User: The target is a DUF2794 domain-containing protein from Alphaproteobacteria.

Target sequence: MDERIGAEPRSQDSSNRVVPFPTAPVVPQVAFDRSELRTLFNLYGRMVSAGEWRDYALDFRRDKAVFSIYRRSSETALFRVEKDPKLARRQGAYSVISAAGIVLKRGHDLARVLAVLEKPLRVV

Starting nanobody, numbered sequentially along the chain: QLQLVESGGGLVQAGGSMRLSCAASGTIIYDLMGWHRQAPGKQRELVAKIFEDLPFYDDSVKGRFTISRDNTKNTVYLQMNSLKVEDTAVYYCAALSTEGGPRYYWGQGTQVTVSS

Computed backbone of the complex, before any changes:
């Protein structure tokens, strides 16, 4: 069986060789659904076209789904977009987090939360 | 029982072109499809990936390779132009489906050999 569950490979199946059985525990994983992925990739496409972003990674964990955004040959993501269902009934499941670990926006509506990334980088 | 079947690999001279195809079997609708490659003794690395009509390329192939997708046939293509010896690798098709929980699928790979 040549199936993997979890993170999208980036560079990265360095376990040398493809592990043909599941390498993650058989545990429910949080994922972005198709609509959420479309929302994320629509933004990503605009930002790549504008020259701001270069790469991304998807990571579906037991507790959250993570979309990480990279500028260039950096190991550190510029931003992370997280979906955490445990927060859905509180401040909202979606958050955008900077490289410094600062939550830039949190909320219940993915598109509104992502809007923080579309604003020009301008001085107030 | 392969979900993804690559075709189109082989031997080509440097400067040449080659087109890879990857056909997904069954009725699964894939959200993301793409290509990775692994040269001998190296880690598998991303070449290109595509969501709907939005492609992404590794810098090493940008401008030379074109990924495209036929969603009606669940098929992804990689047009490789201006091939270099360093493009020699096994090329793997990959796809992500989130239907019924996230699952990432790999093909068996197809060899591309670029001779000088």
């Amino acid at each position: 069986m040549d199936e993997r569950i979890g993170a999208e490979p980036r560079s990265q199946d360095s376990s040398n060789r493809v592990v043909p059985f599941p390498t993650a525990p058989v545990v429910p994983q949080v994922a972005f659904d198709r609509s959420e992925l479309r929302t994320l990739f629509n933004l990503y496409g605009r930002m790549v076209s504008a020259g701001e972003w270069r790469d991304y990674a998807l990571d579906f964990r037991r507790d959250k789904a993570v979309f990480s955004i990279y500028r260039r040959s950096s190991e550190t993501a510029l931003f992370r977009v997280e979906k955490d269902p445990k927060l859905a009934r509180r401040q909202g499941a979606y958050s955008v987090i900077s490289a410094a670990g600062i939550v830039l926006k949190r909320g219940h509506d993915l598109a509104r939360v992502l809007a923080v990334l579309e604003k020009p980088l301008r001085v107030v | 029982q392969l979900q993804l079947v690559e075709s189109g690999g082989g031997l080509v001279q440097a400067g040449g072109s080659m087109r890879l195809s990857c056909a997904a079997s069954g009725t699964i609708i894939y959200d993301l499809m793409g290509w990775h490659r692994q040269a001998p003794g190296k880690q598998r690395e991303l070449v290109a990936k595509i969501f709907e009509d939005l492609p992404f390329y590794d810098d090493s192939v940008k401008g030379r390779f074109t990924i495209s997708r036929d969603n009606t046939k669940n098929t992804v293509y990689l047009q490789m132009n201006s091939l270099k010896v360093e493009d020699t690798a096994v090329y793997y098709c990959a796809a992500l489906s989130t239907e019924g929980g996230p699952r990432y699928y790999w093909g068996q790979g197809t060899q591309v050999t670029v001779s000088s």

All structures and binding outcomes here are computed, with nothing measured in an experiment.

What does Tyr30Leu + Pro55Thr do to the binder?

Reply: This mutant is predicted to be advantageous and becomes the baseline. Neither position 30 in CDR1 nor 55 in CDR2 steadily touches the target, before or after. The pose shifts: binder Leu32 gains packing on target Phe41, while binder Ile29 loses a backbone hydrogen bond to target Arg34. The benefit may come indirectly from loop shape, and neither edit can be credited alone.

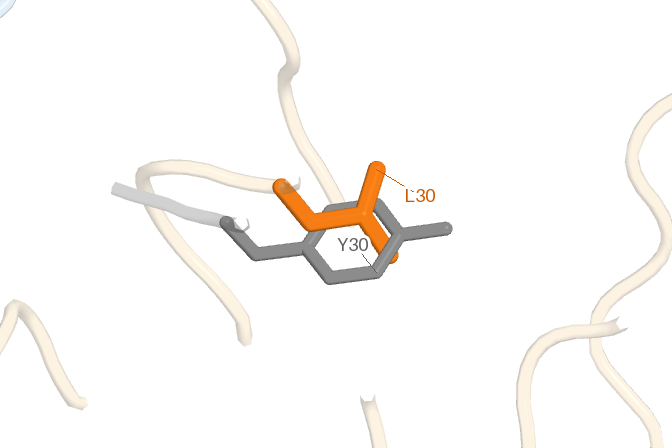
Tyr30Leu, with the old side chain gray and the new one orange; target residues, otherwise blue, are too distant to be drawn. Throughout, dashed lines are the polar contacts of just the one model drawn; the discussion ignores those that don't recur across predictions.

User: What about Leu96Tyr?

Reply: It is predicted to be severely damaging. Binder Leu96 in CDR3 rests against target Phe60, whereas the tyrosine mutant has no reliable modelled pose. A larger ring with a polar tip may not fit this hydrophobic spot.

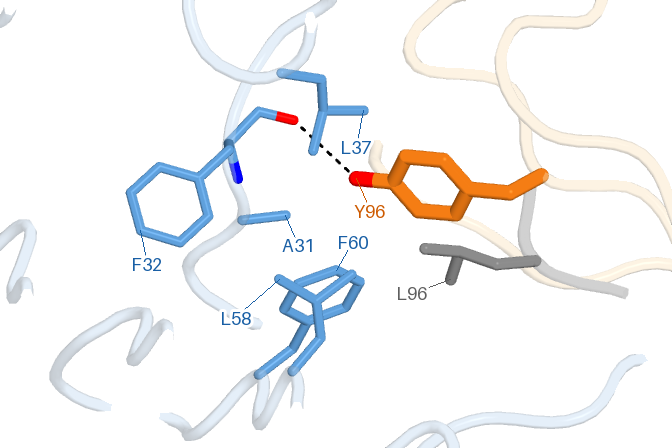
Leu96Tyr with target Phe32, Leu37, Leu58 and Phe60.

User: How does Thr98Leu + Tyr104Phe fare?

Reply: The pair is predicted to be tolerated, with no clear gain, so the baseline stays. In CDR3, Thr98 only grazes the target, while leucine lies against target Asp33, Arg34 and Leu37. The pose shifts, and the binder's ring at 104 moves from target Glu8 to Ile5. The edits could both be neutral or could cancel out.

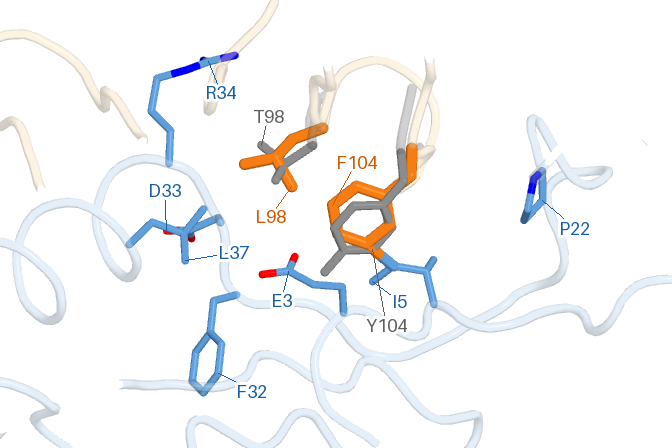
Thr98Leu + Tyr104Phe with target Ile5, Asp33, Arg34 and Leu37.

User: And Phe56Trp + Pro102Ile + Tyr105Glu?

Reply: These are predicted to be tolerated, about level with the baseline, and are not kept. Binder residue 56 in CDR2 trades packing on target Phe41 and Tyr44 for packing and a hydrogen bond with target Asp55. In CDR3, Ile102 covers target Gln29, Ala31 and Phe60 as proline does, while Glu105 loses tyrosine's contact with target Phe21. Gains and losses may balance.

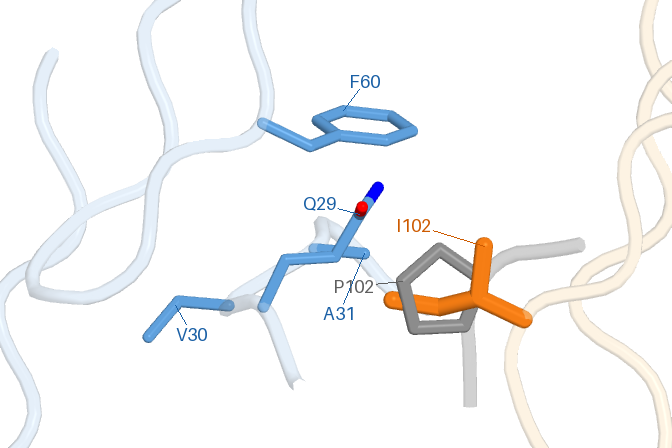
Pro102Ile with target Gln29, Ala31 and Phe60, the old binder laid onto the new pose.

User: What happens with Ile29Trp + Asp31Glu?

Reply: This CDR1 pair is predicted to be damaging. Tryptophan leans on target Arg34, which isoleucine hardly reaches. Glutamate keeps aspartate's salt bridge to that arginine and adds packing on it and on target Leu37. The pose shifts, but these added contacts do not explain the setback.

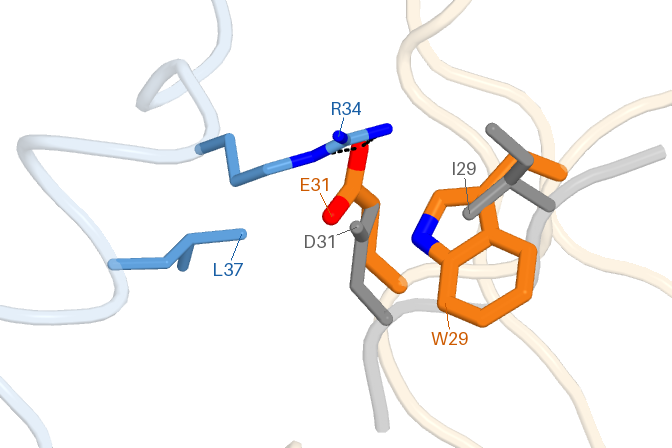
Ile29Trp + Asp31Glu beside target Arg34 and Leu37.

User: What does Lys49Leu + Glu52Asp give?

Reply: A mutant that is predicted to be damaging. In CDR2, Leu49 still touches target Tyr56 and reaches target Phe41, but its side chain cannot make lysine's hydrogen bond to that tyrosine. Binder Asp52 keeps the salt bridge to target Arg38, loses packing there and adds a bridge to target Arg34. Binder Phe51 also leaves target Phe41, so the losses may outweigh the extra charge pairing.

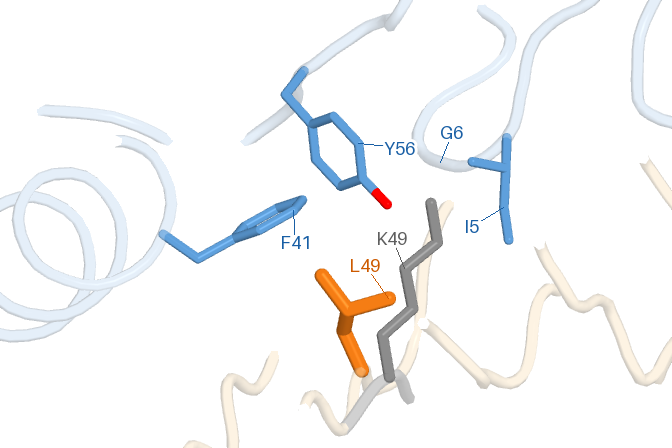
Lys49Leu with target Ile5, Phe41 and Tyr56.

User: How about Phe56Trp + Tyr104Leu?

Reply: The combination is predicted to be damaging. Binder residue 56 again swaps target Phe41 and Tyr44 for Asp55, while binder Leu104 loses tyrosine's contact with target Glu8. The shifted pose also brings binder Lys62 near the like-charged target Arg54. Since Phe56Trp appears in a tolerated mutant, Tyr104Leu is the likelier cause, though it is not isolated.

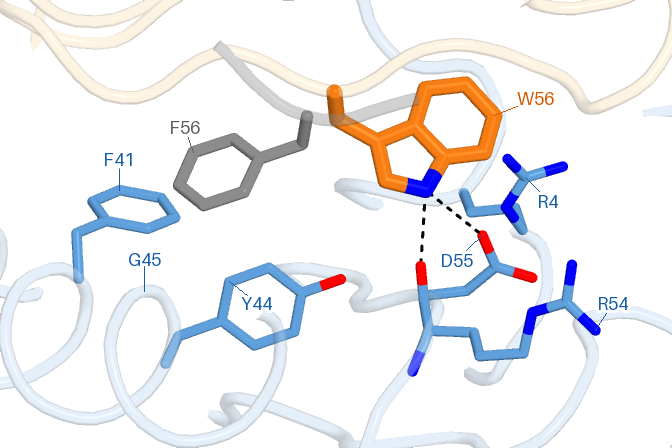
Phe56Trp with target Phe41, Tyr44, Arg54 and Asp55.

User: What does Thr98Leu do alone?

Reply: Alone it is predicted to be advantageous, and it joins the baseline. Where threonine only brushes the surface, leucine settles against target Asp33, Arg34, Leu37 and Phe60, probably filling a partly hydrophobic hollow. This suggests that Tyr104Phe cancels the benefit in the earlier pair.

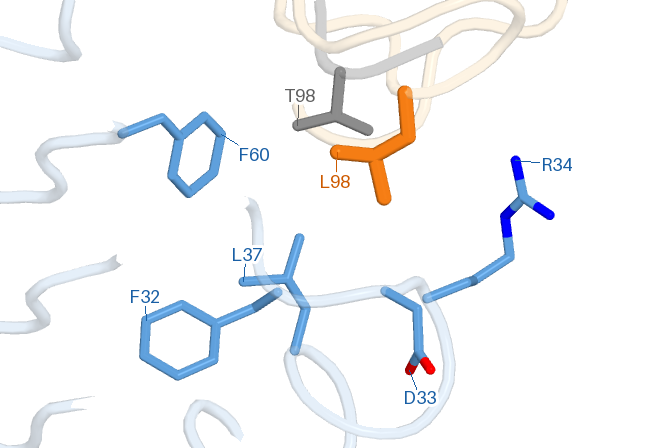
Thr98Leu with target Asp33, Arg34, Leu37 and Phe60.

User: And Ile29Asp + Glu52Trp + Leu98Lys?

Reply: Together they are predicted to be severely damaging. No dependable pose emerges, so the new contacts are unknown. The edits remove the binder acid that pairs with target Arg38, put a charge where leucine meets target Leu37 and Phe60, and replace an isoleucine that skims target Arg34. Either of the first two could plausibly hurt.

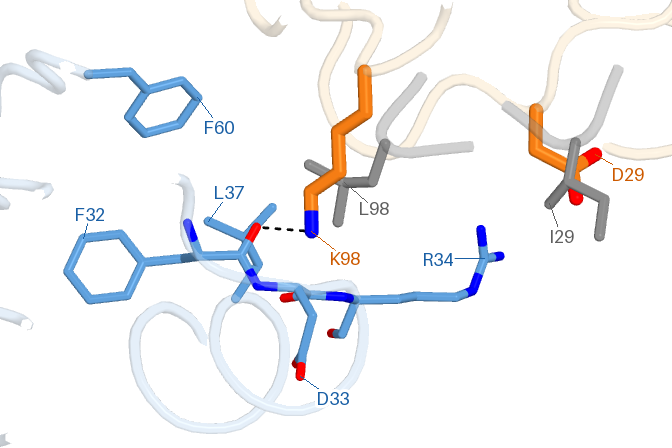
Ile29Asp + Leu98Lys with target Asp33, Arg34, Leu37 and Phe60.

User: What comes of Glu52Asp + Leu54Val + Arg103Thr?

Reply: This mutant is predicted to be advantageous, and all three edits enter the baseline. In CDR2, the shorter Asp52 retains the salt bridge to target Arg38, and Val54 sits against target Phe41, Tyr44 and Gly45, where leucine meets Phe41 and Asn42. In CDR3, Thr103 gives up arginine's contacts with target Ala24 and Pro25.

As the pose shifts, binder Lys49 moves its salt bridge from target Glu8 to Asp55 and gains a hydrogen bond to the backbone of target Tyr56. Compact valine may seat the loop better against the target helix, but its share cannot be separated.

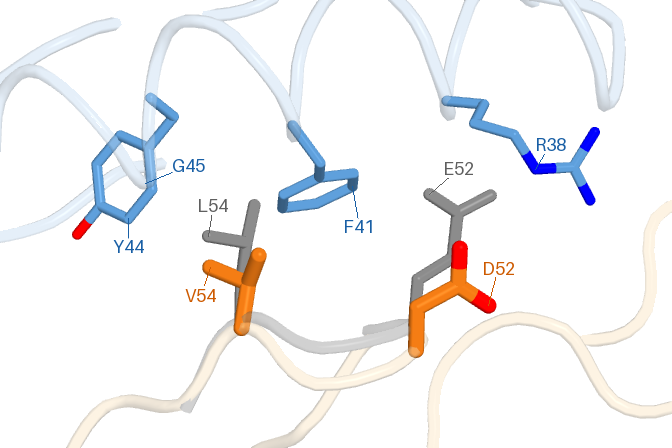
Glu52Asp + Leu54Val with target Arg38, Phe41, Tyr44 and Gly45, the old binder laid onto the new pose.

User: How does Ile29Thr + Val54Leu + Tyr104Met compare?

Reply: It is predicted to be damaging. Binder Thr29 loses contact with target Arg34, and binder Met104 lacks tyrosine's packing on target Gly6 and Ala7. Binder Leu54 returns to target Phe41 and Asn42, and binder Lys49 loses its new salt bridge and backbone hydrogen bond. Any of the edits could contribute.

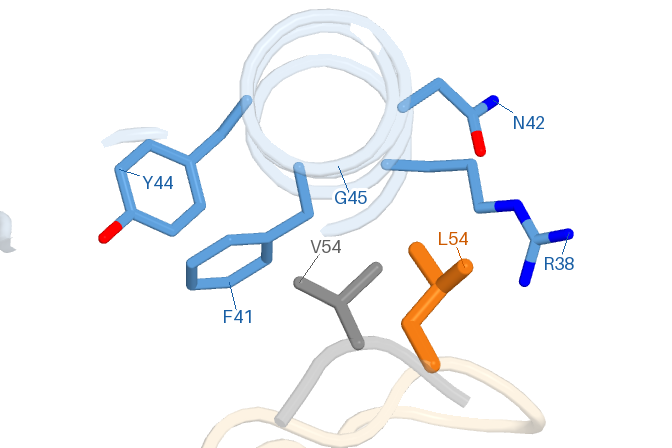
Val54Leu with target Phe41, Asn42, Tyr44 and Gly45.

User: What about Ile29Tyr?

Reply: Tyrosine is predicted to be tolerated, making no real difference, and the baseline keeps isoleucine. Both rest on target Arg34. The pose shifts and binder Glu99 gains a salt bridge to that arginine without net benefit, so position 29 seems to have room for a ring but no need of one.

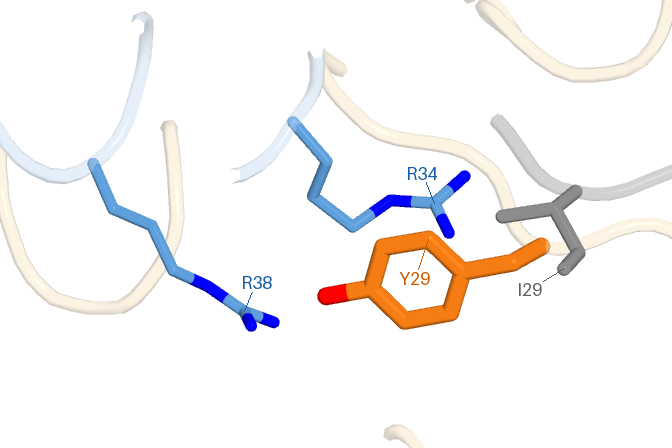
Ile29Tyr beside target Arg34 and Arg38.

User: And Val54Tyr + Tyr57Asn?

Reply: That pair is predicted to be strongly damaging. Binder Tyr54 keeps target Phe41 and Gly45 and hydrogen-bonds to target Asn42, but loses valine's contact with target Tyr44. Binder position 57 has no steady contact either way. The bulk at 54 may displace CDR2, or the loop may need Tyr57 for its shape.

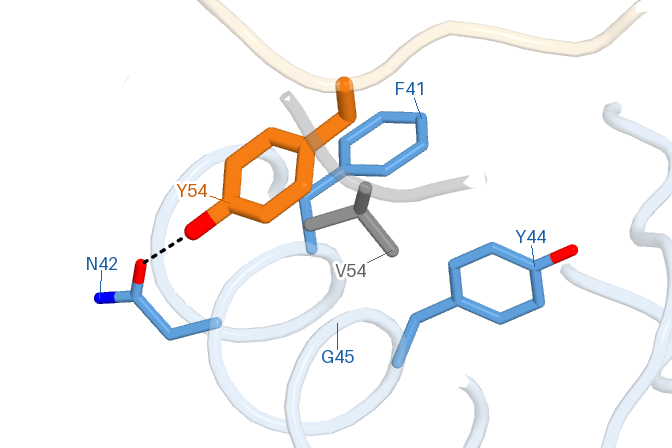
Val54Tyr with target Phe41, Asn42, Tyr44 and Gly45.

User: What is the effect of Leu96Asp?

Reply: The edit is predicted to be severely damaging. Leucine's packing on target Phe60 disappears, and the binder adopts a different pose in which aspartate hydrogen-bonds to target Tyr56. Together with Leu96Tyr, this suggests that the site suits a moderately sized nonpolar side chain.

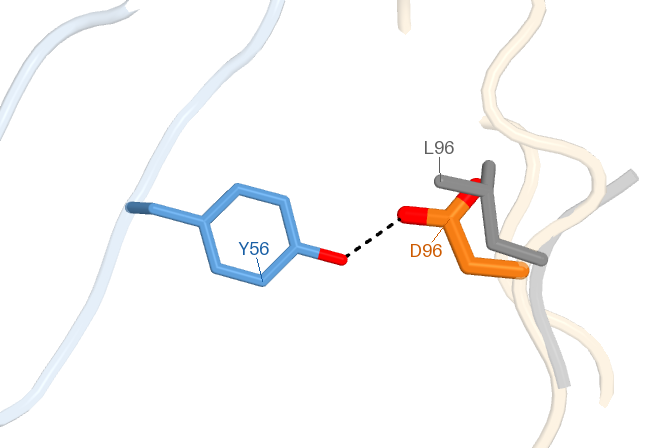
Leu96Asp with target Tyr56, the old binder laid onto the new pose.

User: How does Val54Ile + Gly100Lys turn out?

Reply: It is predicted to be strongly damaging. Binder Ile54 holds target Phe41 but loses Tyr44 and Gly45, and binder Lys49 again loses its bonds to target Asp55 and the Tyr56 backbone. CDR3 position 100 makes no lasting contact as either residue. One extra carbon at 54 may be too much, although replacing a flexible glycine could also distort CDR3.

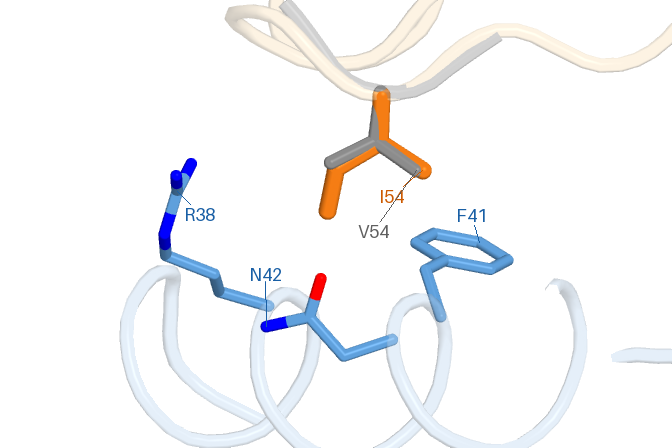
Val54Ile with target Arg38, Phe41 and Asn42, the old binder laid onto the new pose.

User: What about Asp31Leu + Leu98Asp?

Reply: This mutant is predicted to be severely damaging and cannot be placed reliably on the target. Binder position 31 loses the charge that pairs with target Arg34, while an acid replaces the leucine lying against target Asp33, Leu37 and Phe60. Both look like chemical mismatches, but neither is isolated.

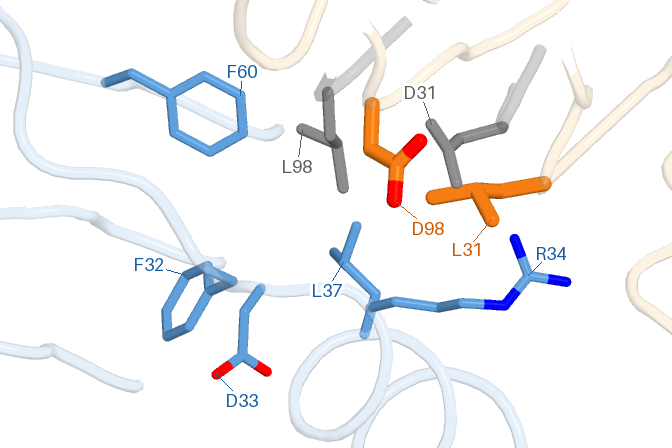
Asp31Leu + Leu98Asp with target Asp33, Arg34, Leu37 and Phe60.

User: What does Tyr104Phe do by itself?

Reply: It is predicted to be strongly damaging, though only a hydroxyl is removed. The ring leaves target Gly6 and Ala7 for target Phe60, the pose shifts, and binder Val54 loses target Gly45. The hydroxyl may help keep the ring beside the target's N-terminal loop, although no specific hydrogen bond accounts for this.

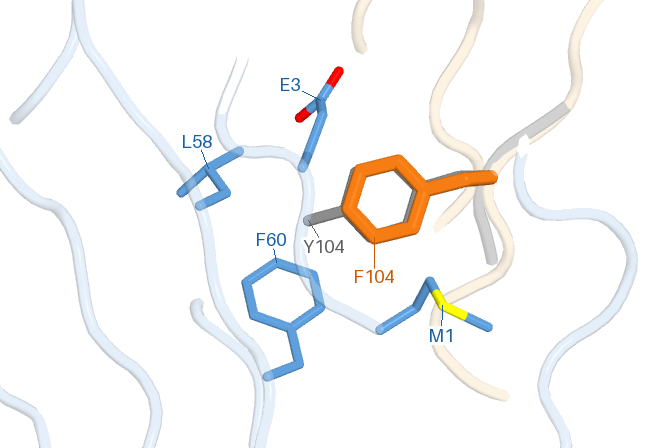
Tyr104Phe with target Met1, Glu3, Leu58 and Phe60, the old binder laid onto the new pose.

User: And Lys49Arg + Asp52Leu + Asp58Thr?

Reply: These CDR2 edits are predicted to be severely damaging. Binder Arg49 still packs and hydrogen-bonds with target Tyr56, but lacks lysine's bond to its backbone and the salt bridge to target Asp55. Binder Leu52 touches target Arg38 without pairing with its charge, and binder position 58 has no steady contact in either form. Losing both salt bridges is a plausible cause.

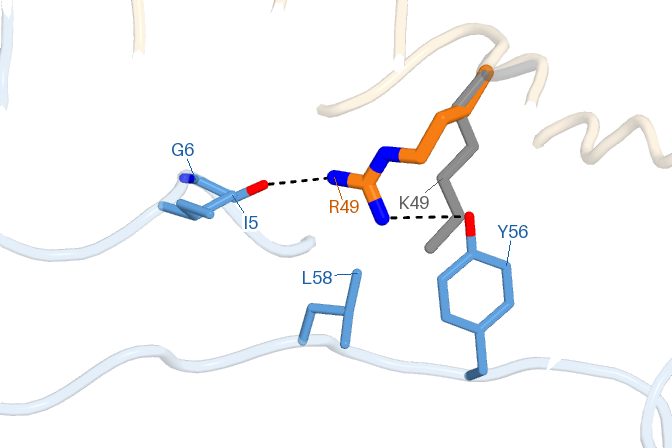
Lys49Arg with target Ile5, Tyr56 and Leu58, the old binder laid onto the new pose.

User: What happens with Leu98Lys alone?

Reply: Lysine is predicted to be severely damaging, leaving no trustworthy pose. It replaces the leucine nestled against target Asp33, Arg34, Leu37 and Phe60. Burying a charge there probably costs more than pairing with target Asp33 could repay.

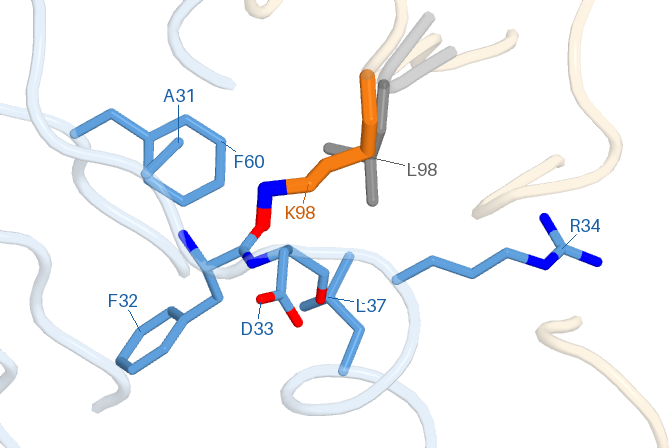
Leu98Lys with target Asp33, Arg34, Leu37 and Phe60.

User: Which design is best overall?

Reply: The best carries Tyr30Leu + Glu52Asp + Leu54Val + Pro55Thr + Thr98Leu + Arg103Thr. It is predicted to be far better than the starting nanobody, with a confidently modelled interface.

Its sequence: QLQLVESGGGLVQAGGSMRLSCAASGTIILDLMGWHRQAPGKQRELVAKIFDDVTFYDDSVKGRFTISRDNTKNTVYLQMNSLKVEDTAVYYCAALSLEGGPTYYWGQGTQVTVSS

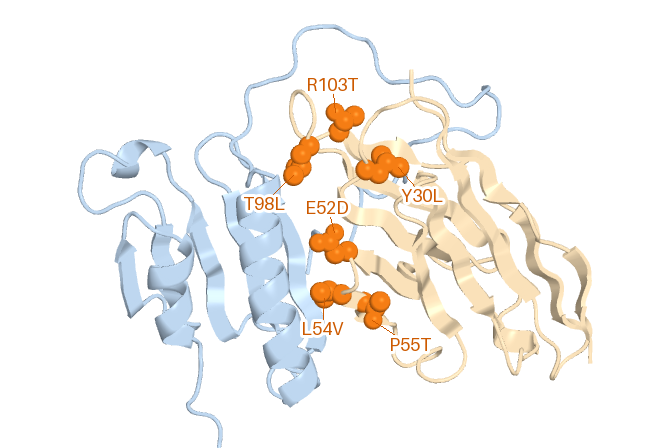
The whole final complex, with the target pale blue, the binder pale orange and side chains that differ from the start as orange spheres.

User: What does this target want from a binder?

Reply: The predictions favor a hydrophobic center bordered by matched charges. In the binder's CDR3, Leu96 and Leu98 cover the patch around target Leu37 and Phe60, and Tyr104 lies along target Gly6 and Ala7. Single edits support all three choices. Binder Phe51 and a compact Val54 cover the target helix around Phe41, although Phe51 is never varied and the case for valine rests on combined edits.

Around that center, the favored design pairs binder Asp31 with target Arg34, binder Asp52 with target Arg38, binder Asp59 with target Arg54, and binder Lys49 with target Asp55 and the Tyr56 backbone. None of these pairings is tested alone.

On the binder, the predictions disfavor charge at 96 or 98, tyrosine at 96 and replacing Tyr104, even with phenylalanine. Less directly, they disfavor side chains larger than valine at 54, replacing Lys49 and removing the acids at 31 or 52.